Side-chain edits to an antibody Fv against flavodoxin

The starting design was an antibody Fv set against a Bacillaceae flavodoxin. Residues are numbered sequentially along each chain.

Target sequence: MKKIIIIYTSTTGSTEAIAEAIIEELKQNNELDLTVKDSFDATPAELHEYDGILIGTYTWDGGVVPDEFMDFYEELDEEDLTGKIAAVFGSGDSYYRYTYGAALSLFSKKLSELGAEIVLPNFLIELFPEDKDLASAQQFAKHFSQTLLI

Starting design: VH: EVQLVQSGAEVKKPGESLKISCKGSGYRFKFARHGWVRQMPGKGLEWMGDIIAIIDLTTYSEKFKVQVTISADKSISTAYLQWSSLKASDTAMYYCARKSGASEREPRSVFAYWGQGTLVTVSS VL: DIVMTQTPLSLSVTPGQPASISCRSSQSLVDRYGNNNLHWYLQKPGQSPQLLIYKASNRASGVPDRFSGSGSGTDFTLKISRVEAEDVGVYYCSQSIINTDTFGQGTKVEIK

Co-folded model of the target and the binder:
Amino acid sequence: MKKIIIIYTSTTGSTEAIAEAIIEELKQNNELDLTVKDSFDATPAELHEYDGILIGTYTWDGGVVPDEFMDFYEELDEEDLTGKIAAVFGSGDSYYRYTYGAALSLFSKKLSELGAEIVLPNFLIELFPEDKDLASAQQFAKHFSQTLLI
Amino acid sequence: EVQLVQSGAEVKKPGESLKISCKGSGYRFKFARHGWVRQMPGKGLEWMGDIIAIIDLTTYSEKFKVQVTISADKSISTAYLQWSSLKASDTAMYYCARKSGASEREPRSVFAYWGQGTLVTVSS
Amino acid sequence: DIVMTQTPLSLSVTPGQPASISCRSSQSLVDRYGNNNLHWYLQKPGQSPQLLIYKASNRASGVPDRFSGSGSGTDFTLKISRVEAEDVGVYYCSQSIINTDTFGQGTKVEIK
Repeated sequence: MKKIIIIYTSTTGSTEAIAEAIIEELKQNNELDLTVKDSFDATPAELHEYDGILIGTYTWDGGVVPDEFMDFYEELDEEDLTGKIAAVFGSGDSYYRYTYGAALSLFSKKLSELGAEIVLPNFLIELFPEDKDLASAQQFAKHFSQTLLI
Repeated sequence: EVQLVQSGAEVKKPGESLKISCKGSGYRFKFARHGWVRQMPGKGLEWMGDIIAIIDLTTYSEKFKVQVTISADKSISTAYLQWSSLKASDTAMYYCARKSGASEREPRSVFAYWGQGTLVTVSS
Repeated sequence: DIVMTQTPLSLSVTPGQPASISCRSSQSLVDRYGNNNLHWYLQKPGQSPQLLIYKASNRASGVPDRFSGSGSGTDFTLKISRVEAEDVGVYYCSQSIINTDTFGQGTKVEIK
């Protein structure tokens, strides 16, 4: 049974809504063991227990990594993620175009530098997810699990 | 505690180069936006630009865009303001300031923390 | 470029009396979240600037309640209900909408 951890944060609920759609899709597959954590509950050291890693974050203003995710992001440097797959999802506001999605890019780059394979493009939603965005999030989740189960 | 400590006063001649520094401590420097503000003798505050070190993103005031270079070294938590060729009109007090960051509950849009200033004097 | 205009540029106040400083921007400072991205700073003589008011009406930590900010859109006001000797200095408004900053010209407040 393959193990997936999903770790996410959201100030406005947008990233949480995307995460819930992903979780709902992954729970349909009884070949998967899914663990869900909020960003302040998770530690990077536990990532070694999982085969797949999903990170949900946001960048909506002049900040790049949410306050509640900065400790996790910095502590990742201690880890070796060789042999794992990963993908990143979240929300942004293109009004702040120069920092749009920066937290997603920072996390995907960090995970890759630590040896994880980034298996999907970052899944980034403008502002709040609409029904079509939630359906796309479920497809993102389905593709992630298909890659993991190969 | 959050601190911004700037390099000491400088006395220079026109045409010389200069790089002044601002070292941040007590917070996660690389995630914060650090700005530079000029104050000419007897004049008001002028925002020159800022930097977010972790993504190497600089934003310049149009007035200063070609006159200075803003940079940072995130490994030593230090922001820099640099001139390739100083003019007498560059004589001023230069402040660094930090917008609110990871350890702050203040909005990220305000300069909540300021350095002590670096006086730059350019005279022949 | 957003232009910030302060009035008056200089203010002489009898101790204990109120003071009011106006700041007008050349365009609205309301972001898509409804926040007014207008801030007030005080620079006391010989000191670095310090934040007083952020987002039009919120006092920064440690700022006495005799300082208040109001206004929306393009027109903003800083009020000092009862001026004290320690309040002398230059007051600046600033805008921070869309990751650029502009300061007003400053208002010098002194005791007469």

Every structure and effect described here was computed rather than measured.

Heavy-chain Phe31, in CDR-H1, sat among target Val64, Val65, Met70, Tyr73 and Glu74, while heavy-chain Arg28 and Lys30 paired with acids on the adjoining target helix. In CDR-H2, heavy-chain Ile52, Ile54 and Ile55 together covered target Val64, Tyr73 and Leu106. Heavy-chain Arg108 reached target Asp61 and Asp67, and the light chain met the target loops carrying Trp60, Asp93 and Tyr95.

The first mutant assessed had phenylalanine in place of heavy-chain Ile55, and its predicted binding was far weaker than that of the starting design. The isoleucine had rested against target Val64 and Leu106. With phenylalanine, the antibody could not be placed reliably, so there were no new contacts to inspect. Both side chains are hydrophobic, which suggests that the ring was too large or the wrong shape. Ile55 stayed.

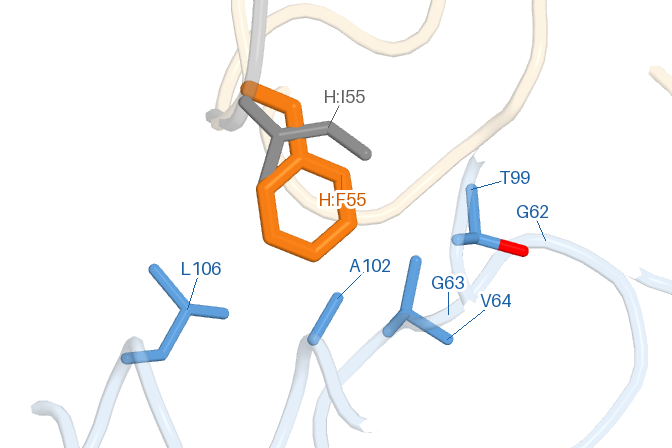
Phenylalanine in place of heavy-chain Ile55 near target Val64, Thr99 and Leu106, with the old side chain gray, the new one orange and target residues blue. Dashes in these pictures mark polar contacts in a single prediction; some don't hold up in repeat predictions, and the text doesn't count them.

Aspartate in place of light-chain Tyr33, in CDR-L1, was predicted to strengthen binding. The tyrosine had lain against target Trp60 and hydrogen-bonded to target Asp93, whereas the aspartate made no lasting contact. Light-chain Arg32 also lost its salt bridge to target Glu126. In exchange, heavy-chain Ser103 gained side-chain and backbone hydrogen bonds to target Asp67, and light-chain Asn99 settled against target Tyr98. The benefit may therefore have come from a shift in how the whole Fv sat. This mutant became the best design so far.

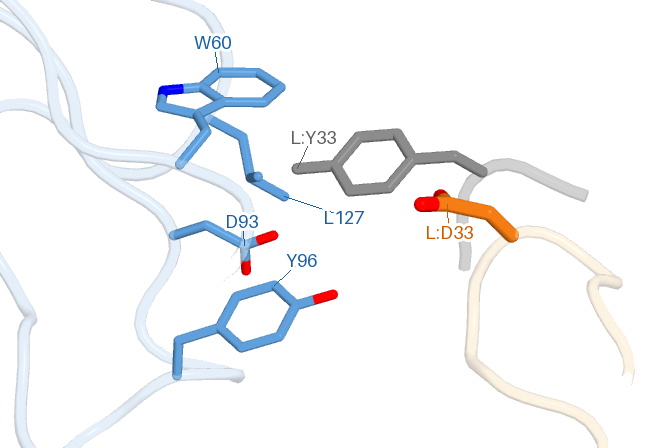
Aspartate in place of light-chain Tyr33, with target Trp60, Asp93, Tyr96 and Leu127.

With arginine in place of heavy-chain Gly101, in CDR-H3, the modelled interaction was essentially unaffected. The glycine had no persistent contact, and the arginine only grazed target Asp67 and Met70. A positive charge near an acid apparently added little when no salt bridge formed. The edit was set aside.

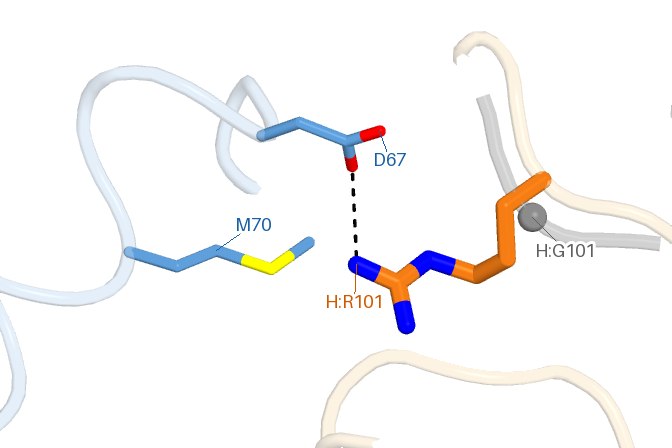
Arginine in place of heavy-chain Gly101, with target Asp67 and Met70.

In this binder, glutamine in place of heavy-chain Ile52 sharply reduced predicted binding. The isoleucine had pressed against target Val64, and the mutant gave no trustworthy arrangement of the complex. A polar amide probably suited this nonpolar spot poorly, though the isoleucine may also have supported the shape of CDR-H2. Ile52 was retained.

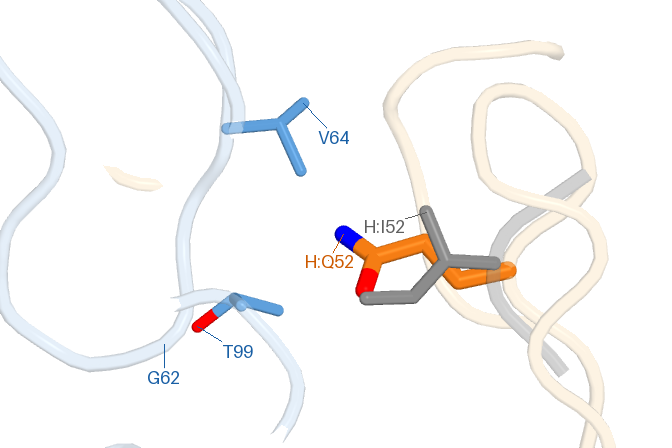
Glutamine in place of heavy-chain Ile52, with target Gly62, Val64 and Thr99.

The computed effect of lysine in place of light-chain Arg32 on binding was negative. Both CDR-L1 residues formed a salt bridge with target Asp93 and leaned on target Tyr95, so the contacts did not explain the drop. Arginine's flat guanidinium group may fit a carboxylate and a neighbouring ring better than lysine's amine does. Arg32 stayed.

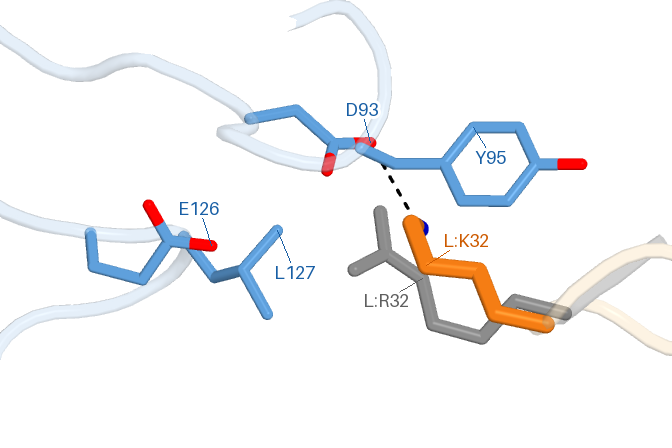
Lysine in place of light-chain Arg32, with target Asp93, Tyr95, Glu126 and Leu127.

The mutant with tyrosine in place of heavy-chain Arg28 was predicted to be a better binder than the best design so far. The arginine had touched target Met70 and formed salt bridges with target Asp71 and Glu74. The tyrosine lay along all three helix residues and hydrogen-bonded to Asp71. Elsewhere, heavy-chain Lys30 lost its packing against target Glu74, and heavy-chain Arg108 lost a hydrogen bond to the backbone of target Trp60. Exposed salt bridges compete with water, so a ring covering more of the helix while keeping one polar bond was plausibly worth more. Tyr28 was carried forward with light-chain Asp33.

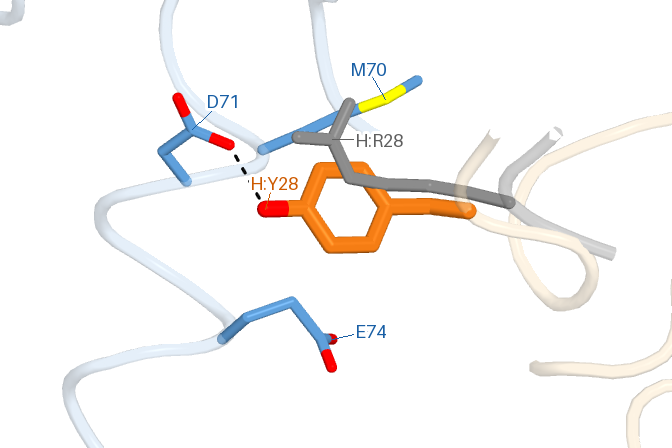
Tyrosine in place of heavy-chain Arg28, with target Met70, Asp71 and Glu74.

Next came a reversion, tyrosine in place of light-chain Asp33, and its predicted binding was on par with that of the best design so far. Where the aspartate had been unengaged, the ring met target Trp60 and Leu127 and hydrogen-bonded to target Asp93. Light-chain Arg32 regained its salt bridge to target Glu126 and shifted its packing from target Tyr95 to Asp93. The backbone of heavy-chain Glu104 bonded to target Thr11, but heavy-chain Ser103 lost its packing and side-chain hydrogen bond with target Asp67. These changes seemed to cancel, so the earlier advantage of aspartate apparently depended on the rest of the design. Asp33 was kept.

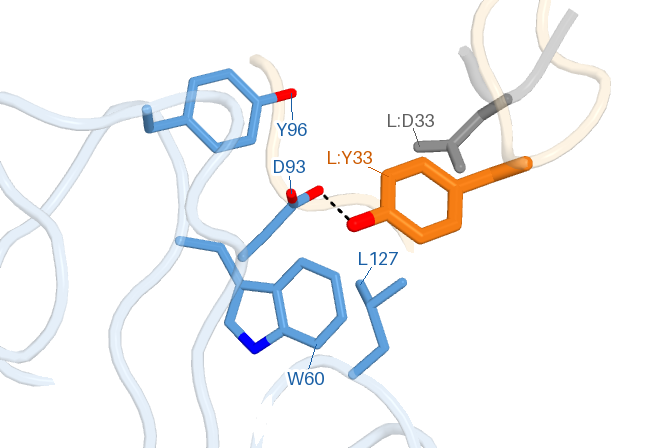
Tyrosine in place of light-chain Asp33, with target Trp60, Asp93, Tyr96 and Leu127.

The prediction for histidine in place of heavy-chain Arg108, in CDR-H3, was that binding stayed about the same. By this stage the arginine lay against target Asp61 and formed a salt bridge with it. The histidine kept the packing and supplied a hydrogen bond instead, while heavy-chain Arg33 gained a bond to the backbone of target Gly62. A polar partner for Asp61 seemed sufficient without a full charge. Arg108 remained.

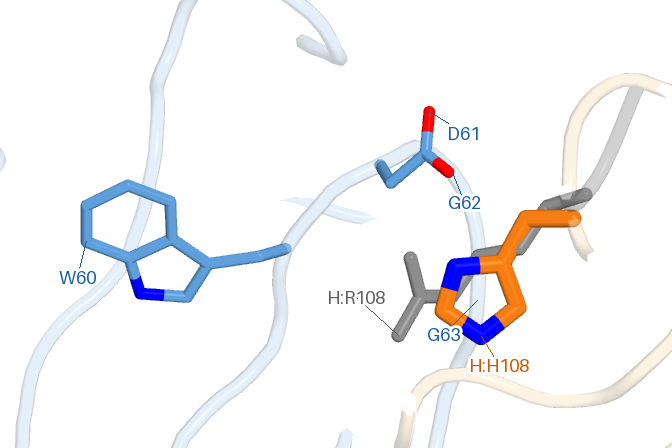
Histidine in place of heavy-chain Arg108, with target Trp60, Asp61, Gly62 and Gly63.

With leucine in place of light-chain Asn99, in CDR-L3, the computed interaction was much as before. The asparagine had touched target Tyr98, and the leucine touched target Tyr96 instead. At target Tyr95, a backbone hydrogen bond from light-chain Ile97 replaced packing by light-chain Ile98. At target Asp67, heavy-chain Arg108 gained a salt bridge as heavy-chain Ser103 lost contacts. This looked like an even trade, and the edit was not kept.

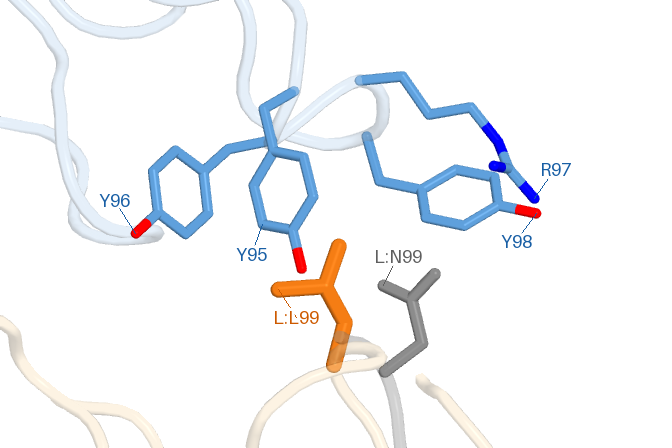
Leucine in place of light-chain Asn99, with target Tyr95, Tyr96, Arg97 and Tyr98.

Methionine in place of heavy-chain Ala102, in CDR-H3, did not appreciably alter predicted binding. The alanine had sat against target Gly63 and shared a backbone hydrogen bond with target Asp67, but the methionine found no stable partner. Heavy-chain Ser103 also loosened from Asp67. New links from heavy-chain Arg108 to Asp67 and from heavy-chain Arg33 to the backbone of target Gly62 may have compensated. Ala102 stayed.

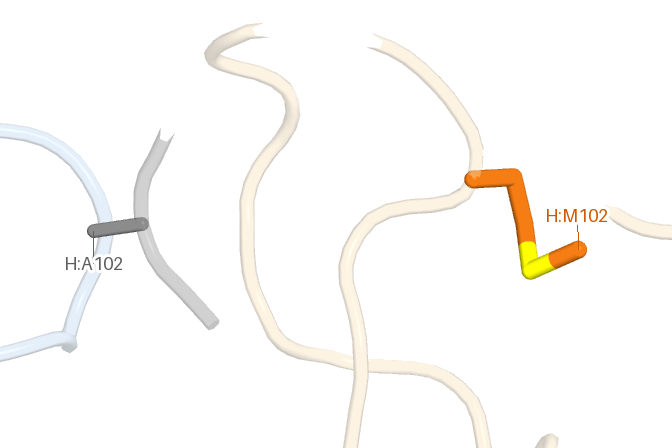
Methionine in place of heavy-chain Ala102, with the old binder laid onto the new pose and no target residue close enough to draw.

The modelled effect of alanine in place of heavy-chain Ser103 on binding was neutral. The serine had nestled against target Asp67 and hydrogen-bonded to it, and the alanine, lacking a hydroxyl, did neither. Light-chain Ile98 also came away from target Tyr95. Heavy-chain Arg108 again picked up a salt bridge to Asp67, suggesting that CDR-H3 had more than one way to satisfy this acid. Ser103 was retained.

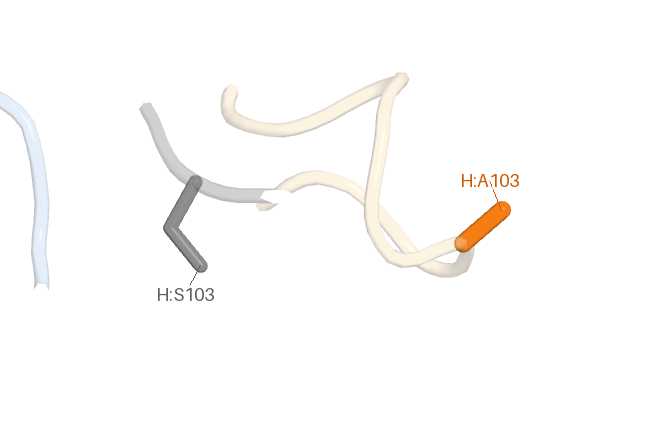
Alanine in place of heavy-chain Ser103, with the old binder overlaid on the new pose and no target residue near enough to show.

Arginine in place of heavy-chain Gly101 was tried again, and this mutant was predicted to bind better than the best design so far. The glycine had only brushed target Asp67, whereas the arginine now formed a salt bridge with it. Heavy-chain Lys30 and Ile54 gained packing against target Glu74 and Val64 respectively, and heavy-chain Arg108 bonded to the backbone of target Asp61, although light-chain Ile98 left target Tyr95. The only sequence difference from the earlier attempt was heavy-chain Tyr28. It may have adjusted the pose, or removed a competing positive charge, so that the new arginine could engage. Arg101 was carried forward.

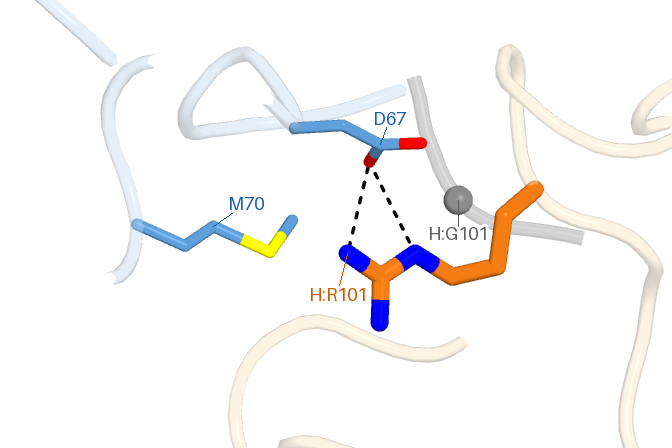
Arginine in place of heavy-chain Gly101, shown beside target Asp67 and Met70.

The mutant assessed next had leucine in place of heavy-chain Ile54, and its computed binding was weaker than that of the best design so far. The isoleucine had spanned target Val64 and Leu106, while the leucine reached only Leu106. Heavy-chain Lys30 also lost its packing against target Glu74. As the two side chains are isomers, the position of the branch probably mattered. Ile54 stayed.

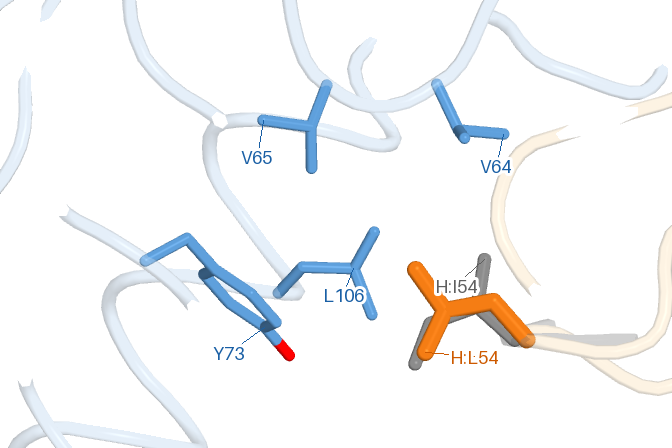
Leucine in place of heavy-chain Ile54, with target Val64, Val65, Tyr73 and Leu106.

Leucine in place of heavy-chain Phe31 was predicted to weaken binding greatly. The ring had contacted target Val64, Val65, Met70, Tyr73 and Glu74, and without it no dependable binding geometry emerged. Leucine is smaller and not flat, so it likely could not fill this space between loop and helix. Phe31 was retained.

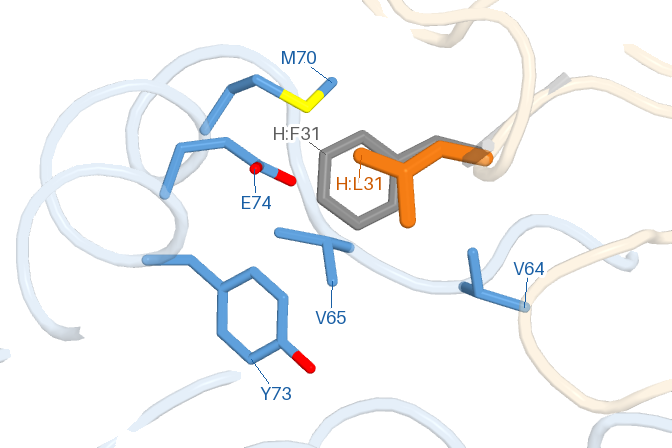
Leucine in place of heavy-chain Phe31, with target Val64, Val65, Met70, Tyr73 and Glu74.

The best design overall carried aspartate in place of light-chain Tyr33, tyrosine in place of heavy-chain Arg28 and arginine in place of heavy-chain Gly101. It was predicted to bind far better than the starting design, with a confidently modelled interface.

Final design: VH: EVQLVQSGAEVKKPGESLKISCKGSGYYFKFARHGWVRQMPGKGLEWMGDIIAIIDLTTYSEKFKVQVTISADKSISTAYLQWSSLKASDTAMYYCARKSRASEREPRSVFAYWGQGTLVTVSS VL: DIVMTQTPLSLSVTPGQPASISCRSSQSLVDRDGNNNLHWYLQKPGQSPQLLIYKASNRASGVPDRFSGSGSGTDFTLKISRVEAEDVGVYYCSQSIINTDTFGQGTKVEIK

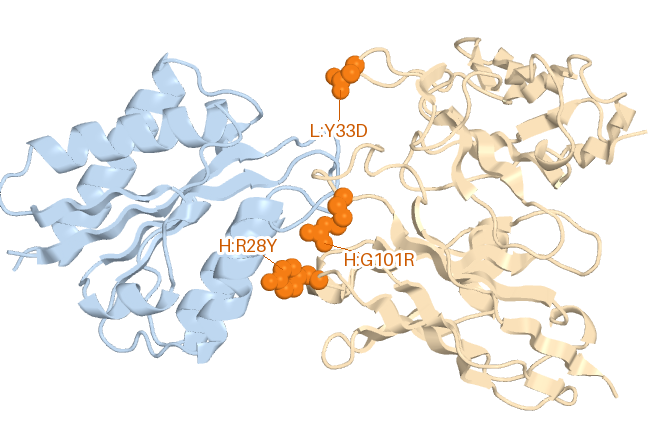
The whole final complex, with the target pale blue, the binder pale orange and the side chains that differ from the start as orange spheres.

Against this target, the predictions favored a closely fitted hydrophobic core around target Val64, Tyr73 and Leu106, made from an aromatic ring at heavy-chain position 31 and isoleucines at heavy-chain positions 52, 54 and 55. Around that core, they favored heavy-chain Tyr28 along the acidic helix, heavy-chain Arg101 paired with target Asp67 once Tyr28 was present, and light-chain Arg32 against target Asp93 and Tyr95. Light-chain position 33 eventually accepted either aspartate or tyrosine, and light-chain position 99 and heavy-chain positions 102, 103 and 108 each tolerated the one replacement tried. The predictions argued against lysine at light-chain position 32 and against making the core side chains smaller, bulkier, polar or differently branched, even through seemingly conservative edits.